# Pairing a minibinder with the strand edge of Competence protein c

This site on Competence protein c from Haemophilus influenzae poses a mixed chemical problem. An exposed strand edge offers backbone groups that need hydrogen-bond partners, the surface beside it is hydrophobic, and charged side chains line the rim. A binder has to make up for the water it displaces from each.

Target sequence: MNKQIQRLAARNGLSQHLRWEMGQKPILHLQLTGHFEKTKTFLTALLANSSQLSVSRLQFIKPEDSPLQTEIIFQLDKETK

Starting binder, 69 residues: MKFIITLEGENVLEEVIVPQKEGESERRLKRRVKKETRKVIAKMMELARKDIKAGKNPIDTITVEEVNN

The two are predicted to dock like this:
């Protein structure tokens, strides 16, 4: 799953930082940096092909002196190993 | 059980409530929530595009919350 997300982000020219928070329901934190339209394309493709991930939060973040960032938090659906 | 999808931004506050239907499985409910969430994301992206064209930063947020009663 991580390699697939990272590859999709790279195809869209996006930098990404990916972190898992483990627990009863694993949570994926994904941060993207890049062009808005490429971010939209990435999200559309990811959500269309990812039946195991449910969005819990999606936020644009504009840090001072930094490009626009997008934060996405997913919960992994009940196929927890 | 119900899910609440909230789109919040500088000039927007919208809620989409997705209640579990009678006899509906959790799996079917979550599938409907994913479909509704994609619609709200599409709206957020259109609002963000308008902000960018106006020289503003898009600072909108979507949250999806499970509410058990």
């Amino acid at each position: 799953m991580n390699k697939q997300i990272q590859r999709l982000a790279a195809r869209n020219g996006l930098s990404q930082h990916l972190r898992w928070e483990m627990g009863q329901k694993p949570i994926l934190h994904l941060q993207l940096t890049g062009h808005f339209e490429k971010t939209k394309t990435f999200l559309t493709a990811l959500l269309a092909n990812s039946s195991q991930l449910s969005v819990s939060r999606l936020q644009f973040i504009k840090p001072e002196d930094s490009p626009l960032q997008t934060e996405i938090i997913f919960q992994l659906d009940k196929e927890t190993k | 059980m119900k899910f609440i999808i909230t789109l919040e931004g500088e000039n927007v506050l919208e809620e989409v409530i997705v209640p579990q239907k009678e006899g509906e499985s959790e799996r079917r409910l979550k599938r409907r929530v994913k479909k509704e969430t994609r619609k709200v994301i599409a709206k957020m992206m259109e609002l963000a595009r308008k902000d960018i064209k106006a020289g503003k930063n898009p600072i909108d947020t979507i949250t999806v919350e499970e509410v058990n009663n």

The binder's third strand pairs with target S56, L58 and F60, while its first helix lies across target F36, L47, V55 and L58. All structures and binding effects here are computed predictions, not measurements. Each design makes one mutation in the parent sequence, meaning the best binder so far, and only an improvement is carried forward.

## 1. R to E at position 49

Binder R49, on the helix, rests against target F36 and forms a salt bridge with E37, close to the like charge of K40. The predicted annotation for this mutation is affinity-neutral.

E49 keeps the contact with target F36, pairs with K40 and now sits near the like charge of E37. Binder E46 loses its bridge to target K40, and binder R38 its packing against target L47. Trading one charge partner for another probably leaves the balance unchanged.

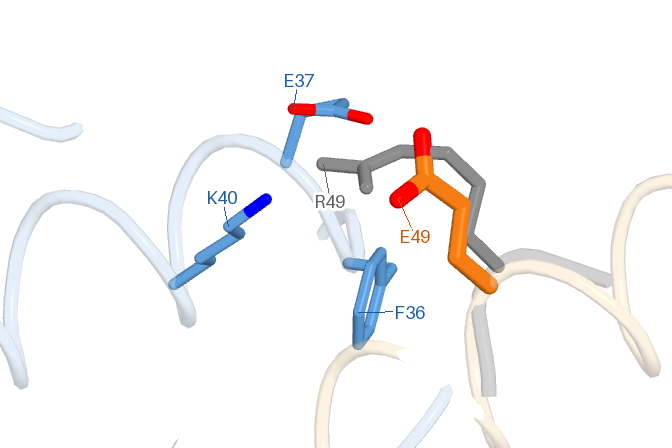
R to E at position 49, with the old side chain gray, the new one orange, and target F36, E37 and K40 blue. These views use one predicted model apiece and draw its polar contacts as dashes; the text counts only contacts that most of the models share.

## 2. I to Y at position 59

Binder I59, on the pairing strand, only grazes target F60. The Y59 form is predicted to grip the target just as tightly.

The ring brushes target F60, I61 and K62 without settling against them, and binder P58 loses contact with target L68. The extra bulk seems to bury little useful surface.

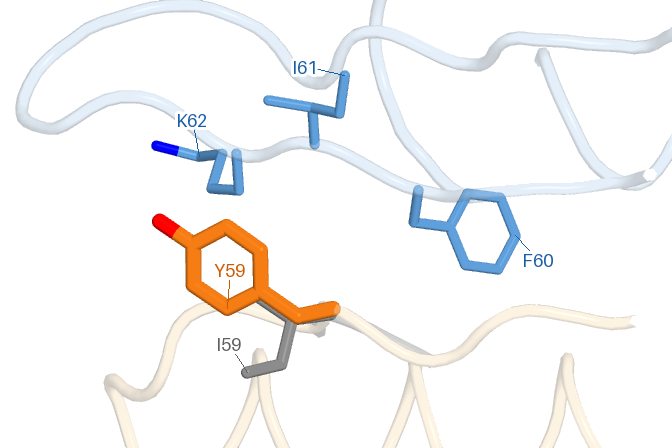
I to Y at position 59, with target F60, I61 and K62.

## 3. R to M at position 38

Binder R38 reaches from the helix to lie against target L47. Predicted binding by the M38 variant trails that of the parent sequence.

Methionine hardly reaches target L47. Binder K34 also shifts, giving up target S51, S54 and D77 for hydrogen bonds to the backbone of target L47 and S50. Either the weaker packing or this rearrangement could account for the loss.

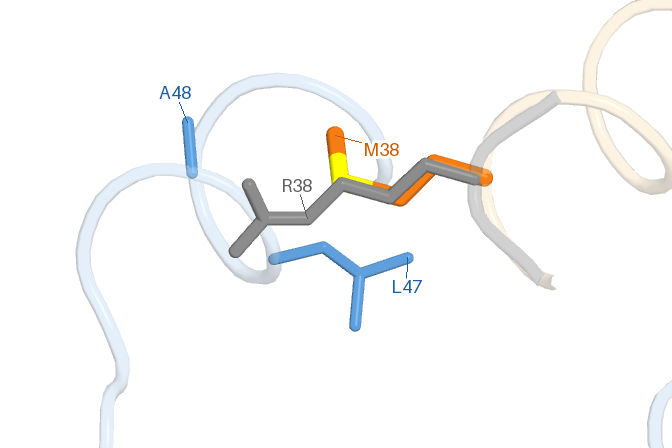
R to M at position 38, with target L47 and A48.

## 4. K to S at position 30

Binder K30, on the helix, makes only glancing contact with target K78. The mutation is annotated as affinity-neutral in the prediction.

S30 just skims target S54. Neither side chain engages the target firmly, which probably explains the tolerance.

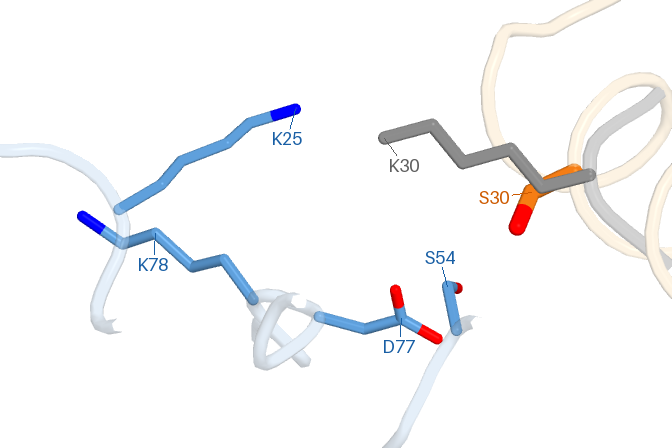
K to S at position 30, with target K25, S54, D77 and K78.

## 5. E to R at position 26

Binder E26, early in the helix, forms a salt bridge with target K78. The R26 form is expected to hold the target as firmly as the parent sequence does.

Arginine finds no lasting partner, and binder P58 parts from target L68. The lost bridge appears to be worth little, as is common for ion pairs exposed to water.

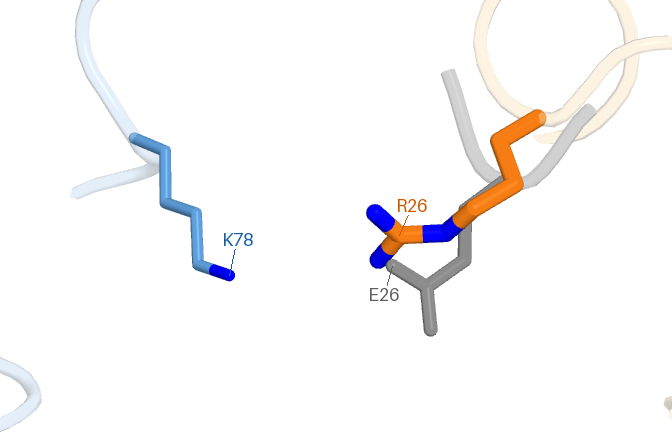
E to R at position 26, with target K78.

## 6. R to K at position 38

Binder R38 leans on target L47 in the parent sequence. Modelled binding by the K38 variant resembles that of the parent.

Lysine keeps that contact, and the rest of the interface is undisturbed. Its long carbon chain and charged tip plausibly make it a close substitute for arginine.

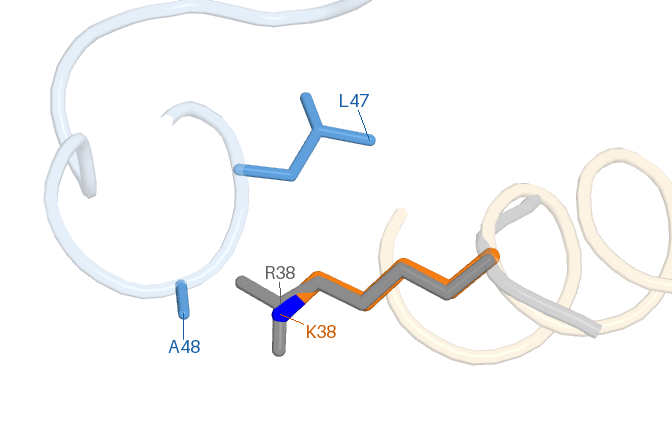
R to K at position 38, with target L47 and A48.

## 7. K to H at position 34

Binder K34, on the helix, hydrogen-bonds to the backbone of target S51, lies against S54 and forms a salt bridge with D77. The computed annotation is affinity-neutral.

H34 keeps none of these interactions and only brushes target S50 and L53. However, binder K30 takes over the bridge to target D77, which may compensate.

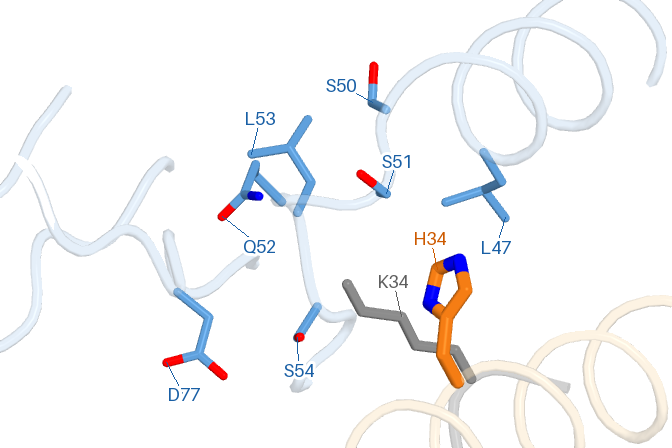
K to H at position 34, with target S50, S51, L53, S54 and D77.

## 8. E to K at position 46

Binder E46, on the helix, pairs with the opposite charge of target K40. The K46 form grips the target just as tightly in the prediction.

The bridge disappears and lysine makes no stable contact. It can presumably turn toward water, avoiding repulsion from target K40.

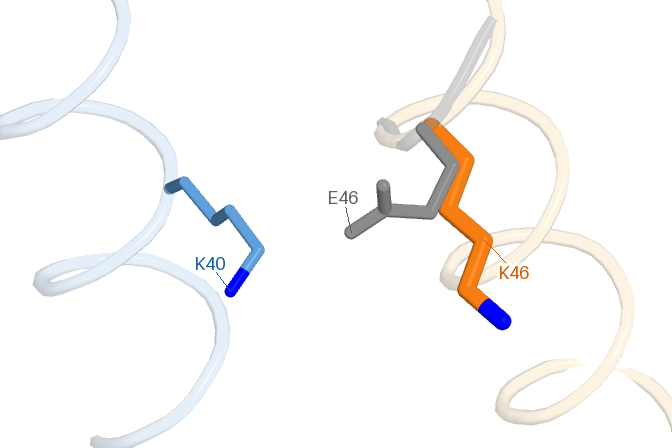
E to K at position 46, with target K40.

## 9. E to D at position 26

This mutation shortens binder E26, the salt-bridge partner of target K78. Computed binding by the D26 variant is comparable to that of the parent sequence.

Aspartate keeps the charge but has no persistent contact with the target. Together with design 5, this suggests that the bridge is dispensable.

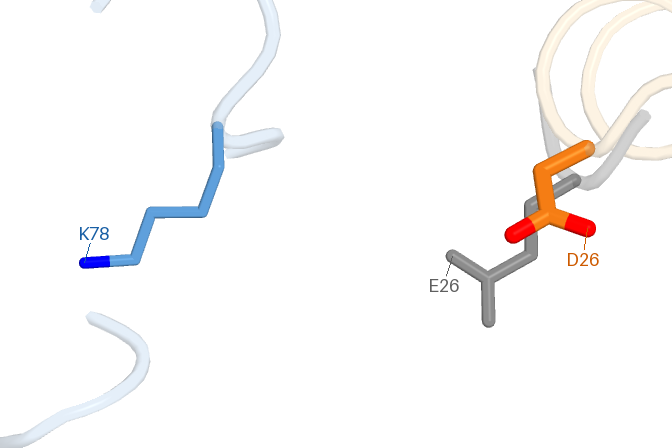
E to D at position 26, with target K78.

## 10. K to V at position 34

Binder K34 ties the helix to target S51, S54 and D77. The predicted annotation for valine here is affinity-reducing.

V34 has no lasting hold on the target and, unlike in design 7, no replacement bridge to target D77 appears. That difference is the likely cause. Binder P58 also leaves target L68, but designs 2 and 5 tolerate the same loss.

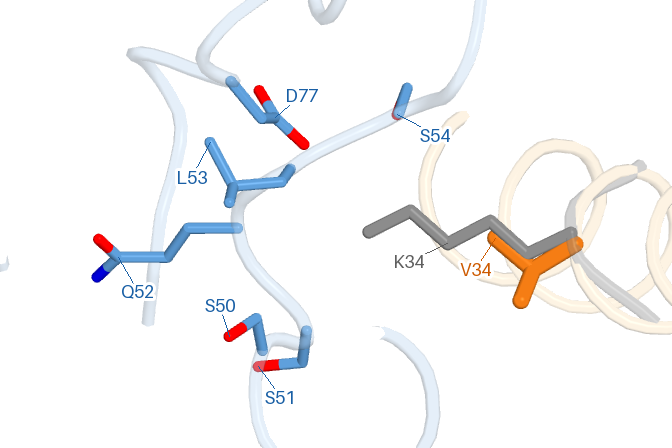
K to V at position 34, with target S51, S54 and D77.

## 11. N to H at position 57

Binder N57, in the loop before the pairing strand, sits against target K62. The H57 form is predicted to grip the target more tightly, and it becomes the parent sequence.

Histidine lies against target P63 and E64. Binder I52 and P58 now both contact target K62, with P58 adding a backbone-to-backbone hydrogen bond. This extension of the strand pairing probably outweighs the packing lost between binder M44 and target Q59, and between binder M45 and A48 and target F36.

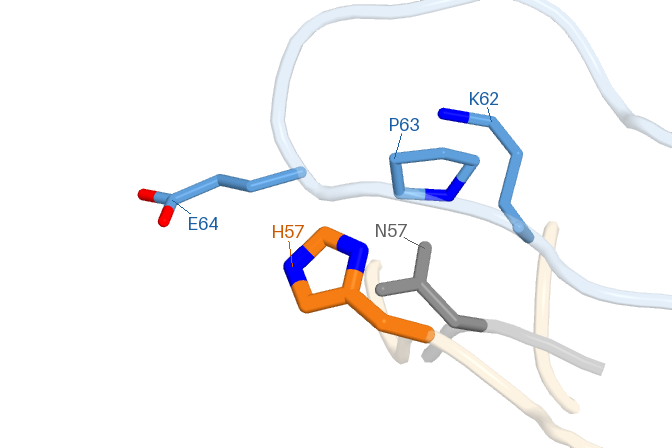
N to H at position 57, with target K62, P63 and E64.

## 12. D to L at position 60

Binder D60, on the strand, is hydrogen-bonded to target F60, backbone to backbone. Predicted binding by the L60 variant surpasses that of the parent sequence, so L60 is carried forward with H57.

The backbone bond persists and leucine adds no contact of its own. Binder M44 regains target Q59, and binder A48 regains target F36. Aspartate is a poor strand former and costly to shield from water, so its removal may steady the pairing.

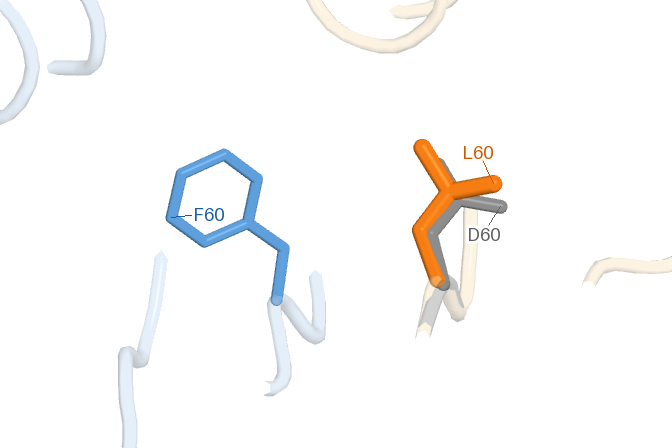
D to L at position 60, with target F60.

## 13. R to H at position 38

In the new parent sequence, binder R38 donates a hydrogen bond to the backbone of target L47. The mutation is computed to be affinity-neutral.

H38 rests against target L47 instead, and binder I41 gains contact with target L47 and V55. The added packing may offset the lost hydrogen bond.

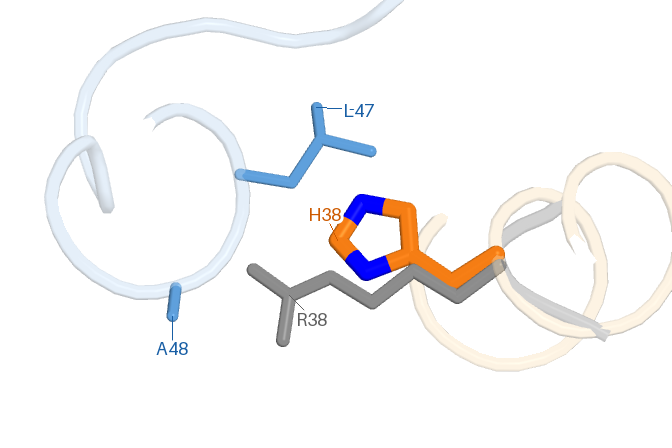
R to H at position 38, with target L47 and A48.

## 14. I to L at position 52

Binder I52, late in the helix, touches target F36 and K62. The L52 form has an equally tight predicted grip.

Leucine keeps both partners. Hydrophobic bulk of this size seems to serve regardless of where the side chain branches.

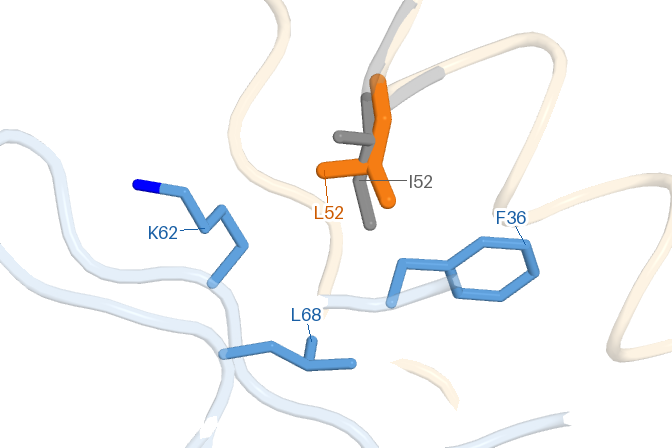
I to L at position 52, with target F36, K62 and L68.

## 15. M to K at position 45

Binder M45, on the helix, nestles among target F36, K40, L43 and F60. Modelled binding by the K45 variant is much like that of the parent sequence.

Lysine stays alongside target K40 and hydrogen-bonds to T44, leaving the hydrophobic partners behind. The new polar contact may make up for the lost packing.

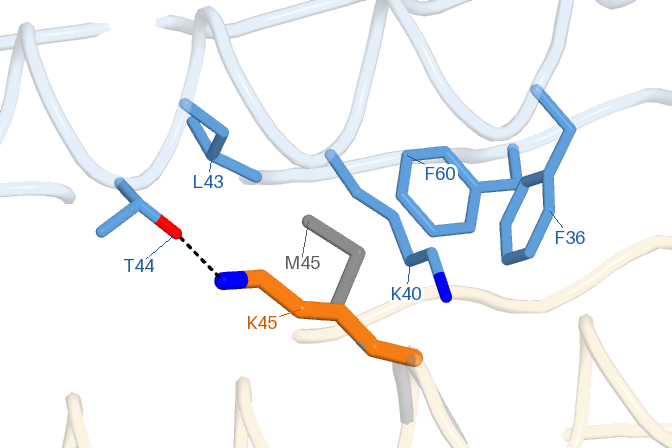
M to K at position 45, with target F36, K40, L43, T44 and F60.

## 16. L to Y at position 60

Binder L60 pairs through its backbone with target F60. The predicted annotation for tyrosine is affinity-neutral.

Y60 keeps the bond, and binder R38 gains packing against target L47. Binder M44, M45 and A48 lose contact with target Q59, L43 and F36, respectively. The contacts regained in design 12 thus vanish without evident cost, which suggests that the earlier benefit comes from replacing aspartate with a residue better suited to a strand.

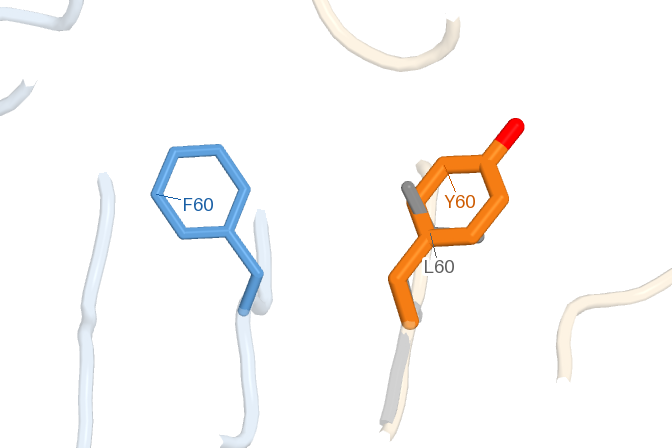
L to Y at position 60, with target F60.

## 17. R to Y at position 38

Binder R38 meets the target through a hydrogen bond to the L47 backbone. The Y38 form is expected to grip just as tightly.

Tyrosine makes that bond too and also lies against target L47. Positive charge appears unnecessary here, since lysine, histidine and tyrosine all serve. Each maintains contact with target L47, which methionine largely loses.

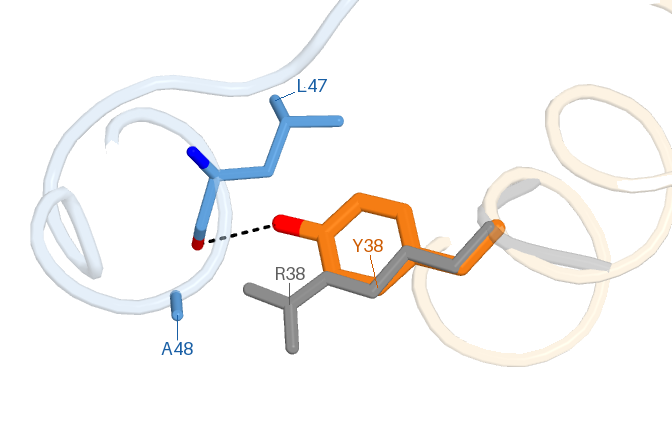
R to Y at position 38, with target L47 and A48.

## 18. M to L at position 45

Binder M45 occupies the space between target F36, K40, L43 and F60. Computed binding by the L45 variant resembles that of the parent sequence.

The shorter leucine no longer reaches target L43 but keeps the other partners, apparently covering enough of the patch.

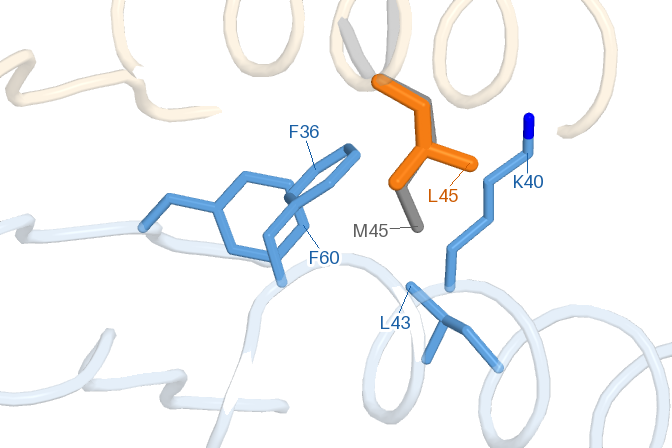
M to L at position 45, with target F36, K40, L43 and F60.

## 19. I to L at position 62

Binder I62, on the strand, both presses against target L58 and pairs with its backbone. The modelled annotation is affinity-neutral.

L62 retains the backbone bond but loses the packing, while binder I41 gains contact with target L47. The backbone pairing probably matters more here than the exact shape of the side chain.

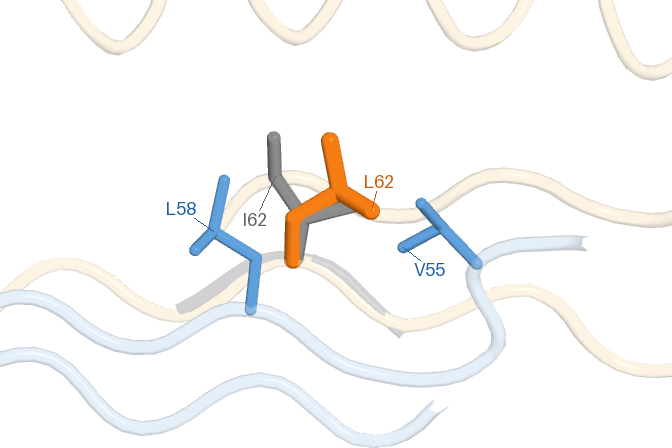
I to L at position 62, with target V55 and L58.

## What the predictions favor

The best binder overall is design 12, which combines N to H at position 57 with D to L at position 60. Its predicted binding is far better than that of the starting binder, and its interface is modelled with confidence.

Final sequence: MKFIITLEGENVLEEVIVPQKEGESERRLKRRVKKETRKVIAKMMELARKDIKAGKHPILTITVEEVNN

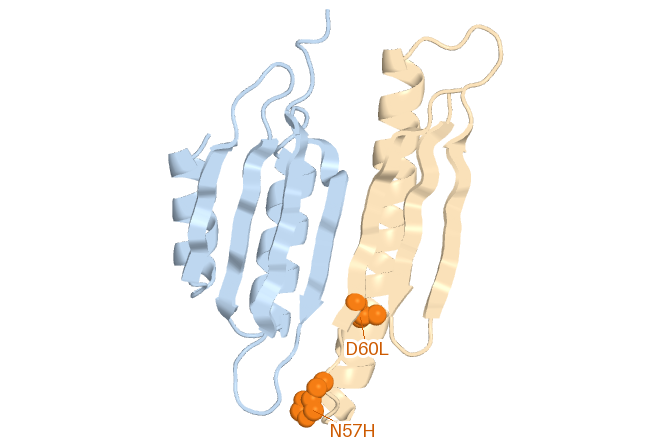
The final complex, with the target pale blue, the binder pale orange, and the mutated side chains H57 and L60 as orange spheres.

The predictions favor an extended backbone pairing, in which binder P58, L60, I62 and V64 meet target K62, F60, L58 and S56. Both gains arise along this edge. Histidine at binder position 57 reaches the target's P63 and E64 loop, and position 60 does better with leucine than with aspartate, with tyrosine about equal to leucine.

Beside the strand, binder T37, I41, M44, M45, A48 and I52 cover the surface formed by target V55, L58, F60 and F36. Leucine is tolerated at binder positions 45, 52 and 62, and so is lysine at 45. Positions 37, 41, 44 and 48 are untested, so their importance is inferred from contacts alone.

Binder position 38 appears to need a side chain that stays engaged with target L47, as R, K, H and Y do. The predictions also seem to favor a lysine paired with target D77, supplied by binder K34 or, when histidine occupies 34, by K30. Reversing the charge at binder position 26, 46 or 49 makes little predicted difference. The binder residues to avoid are valine at 34, methionine at 38 and aspartate at 60.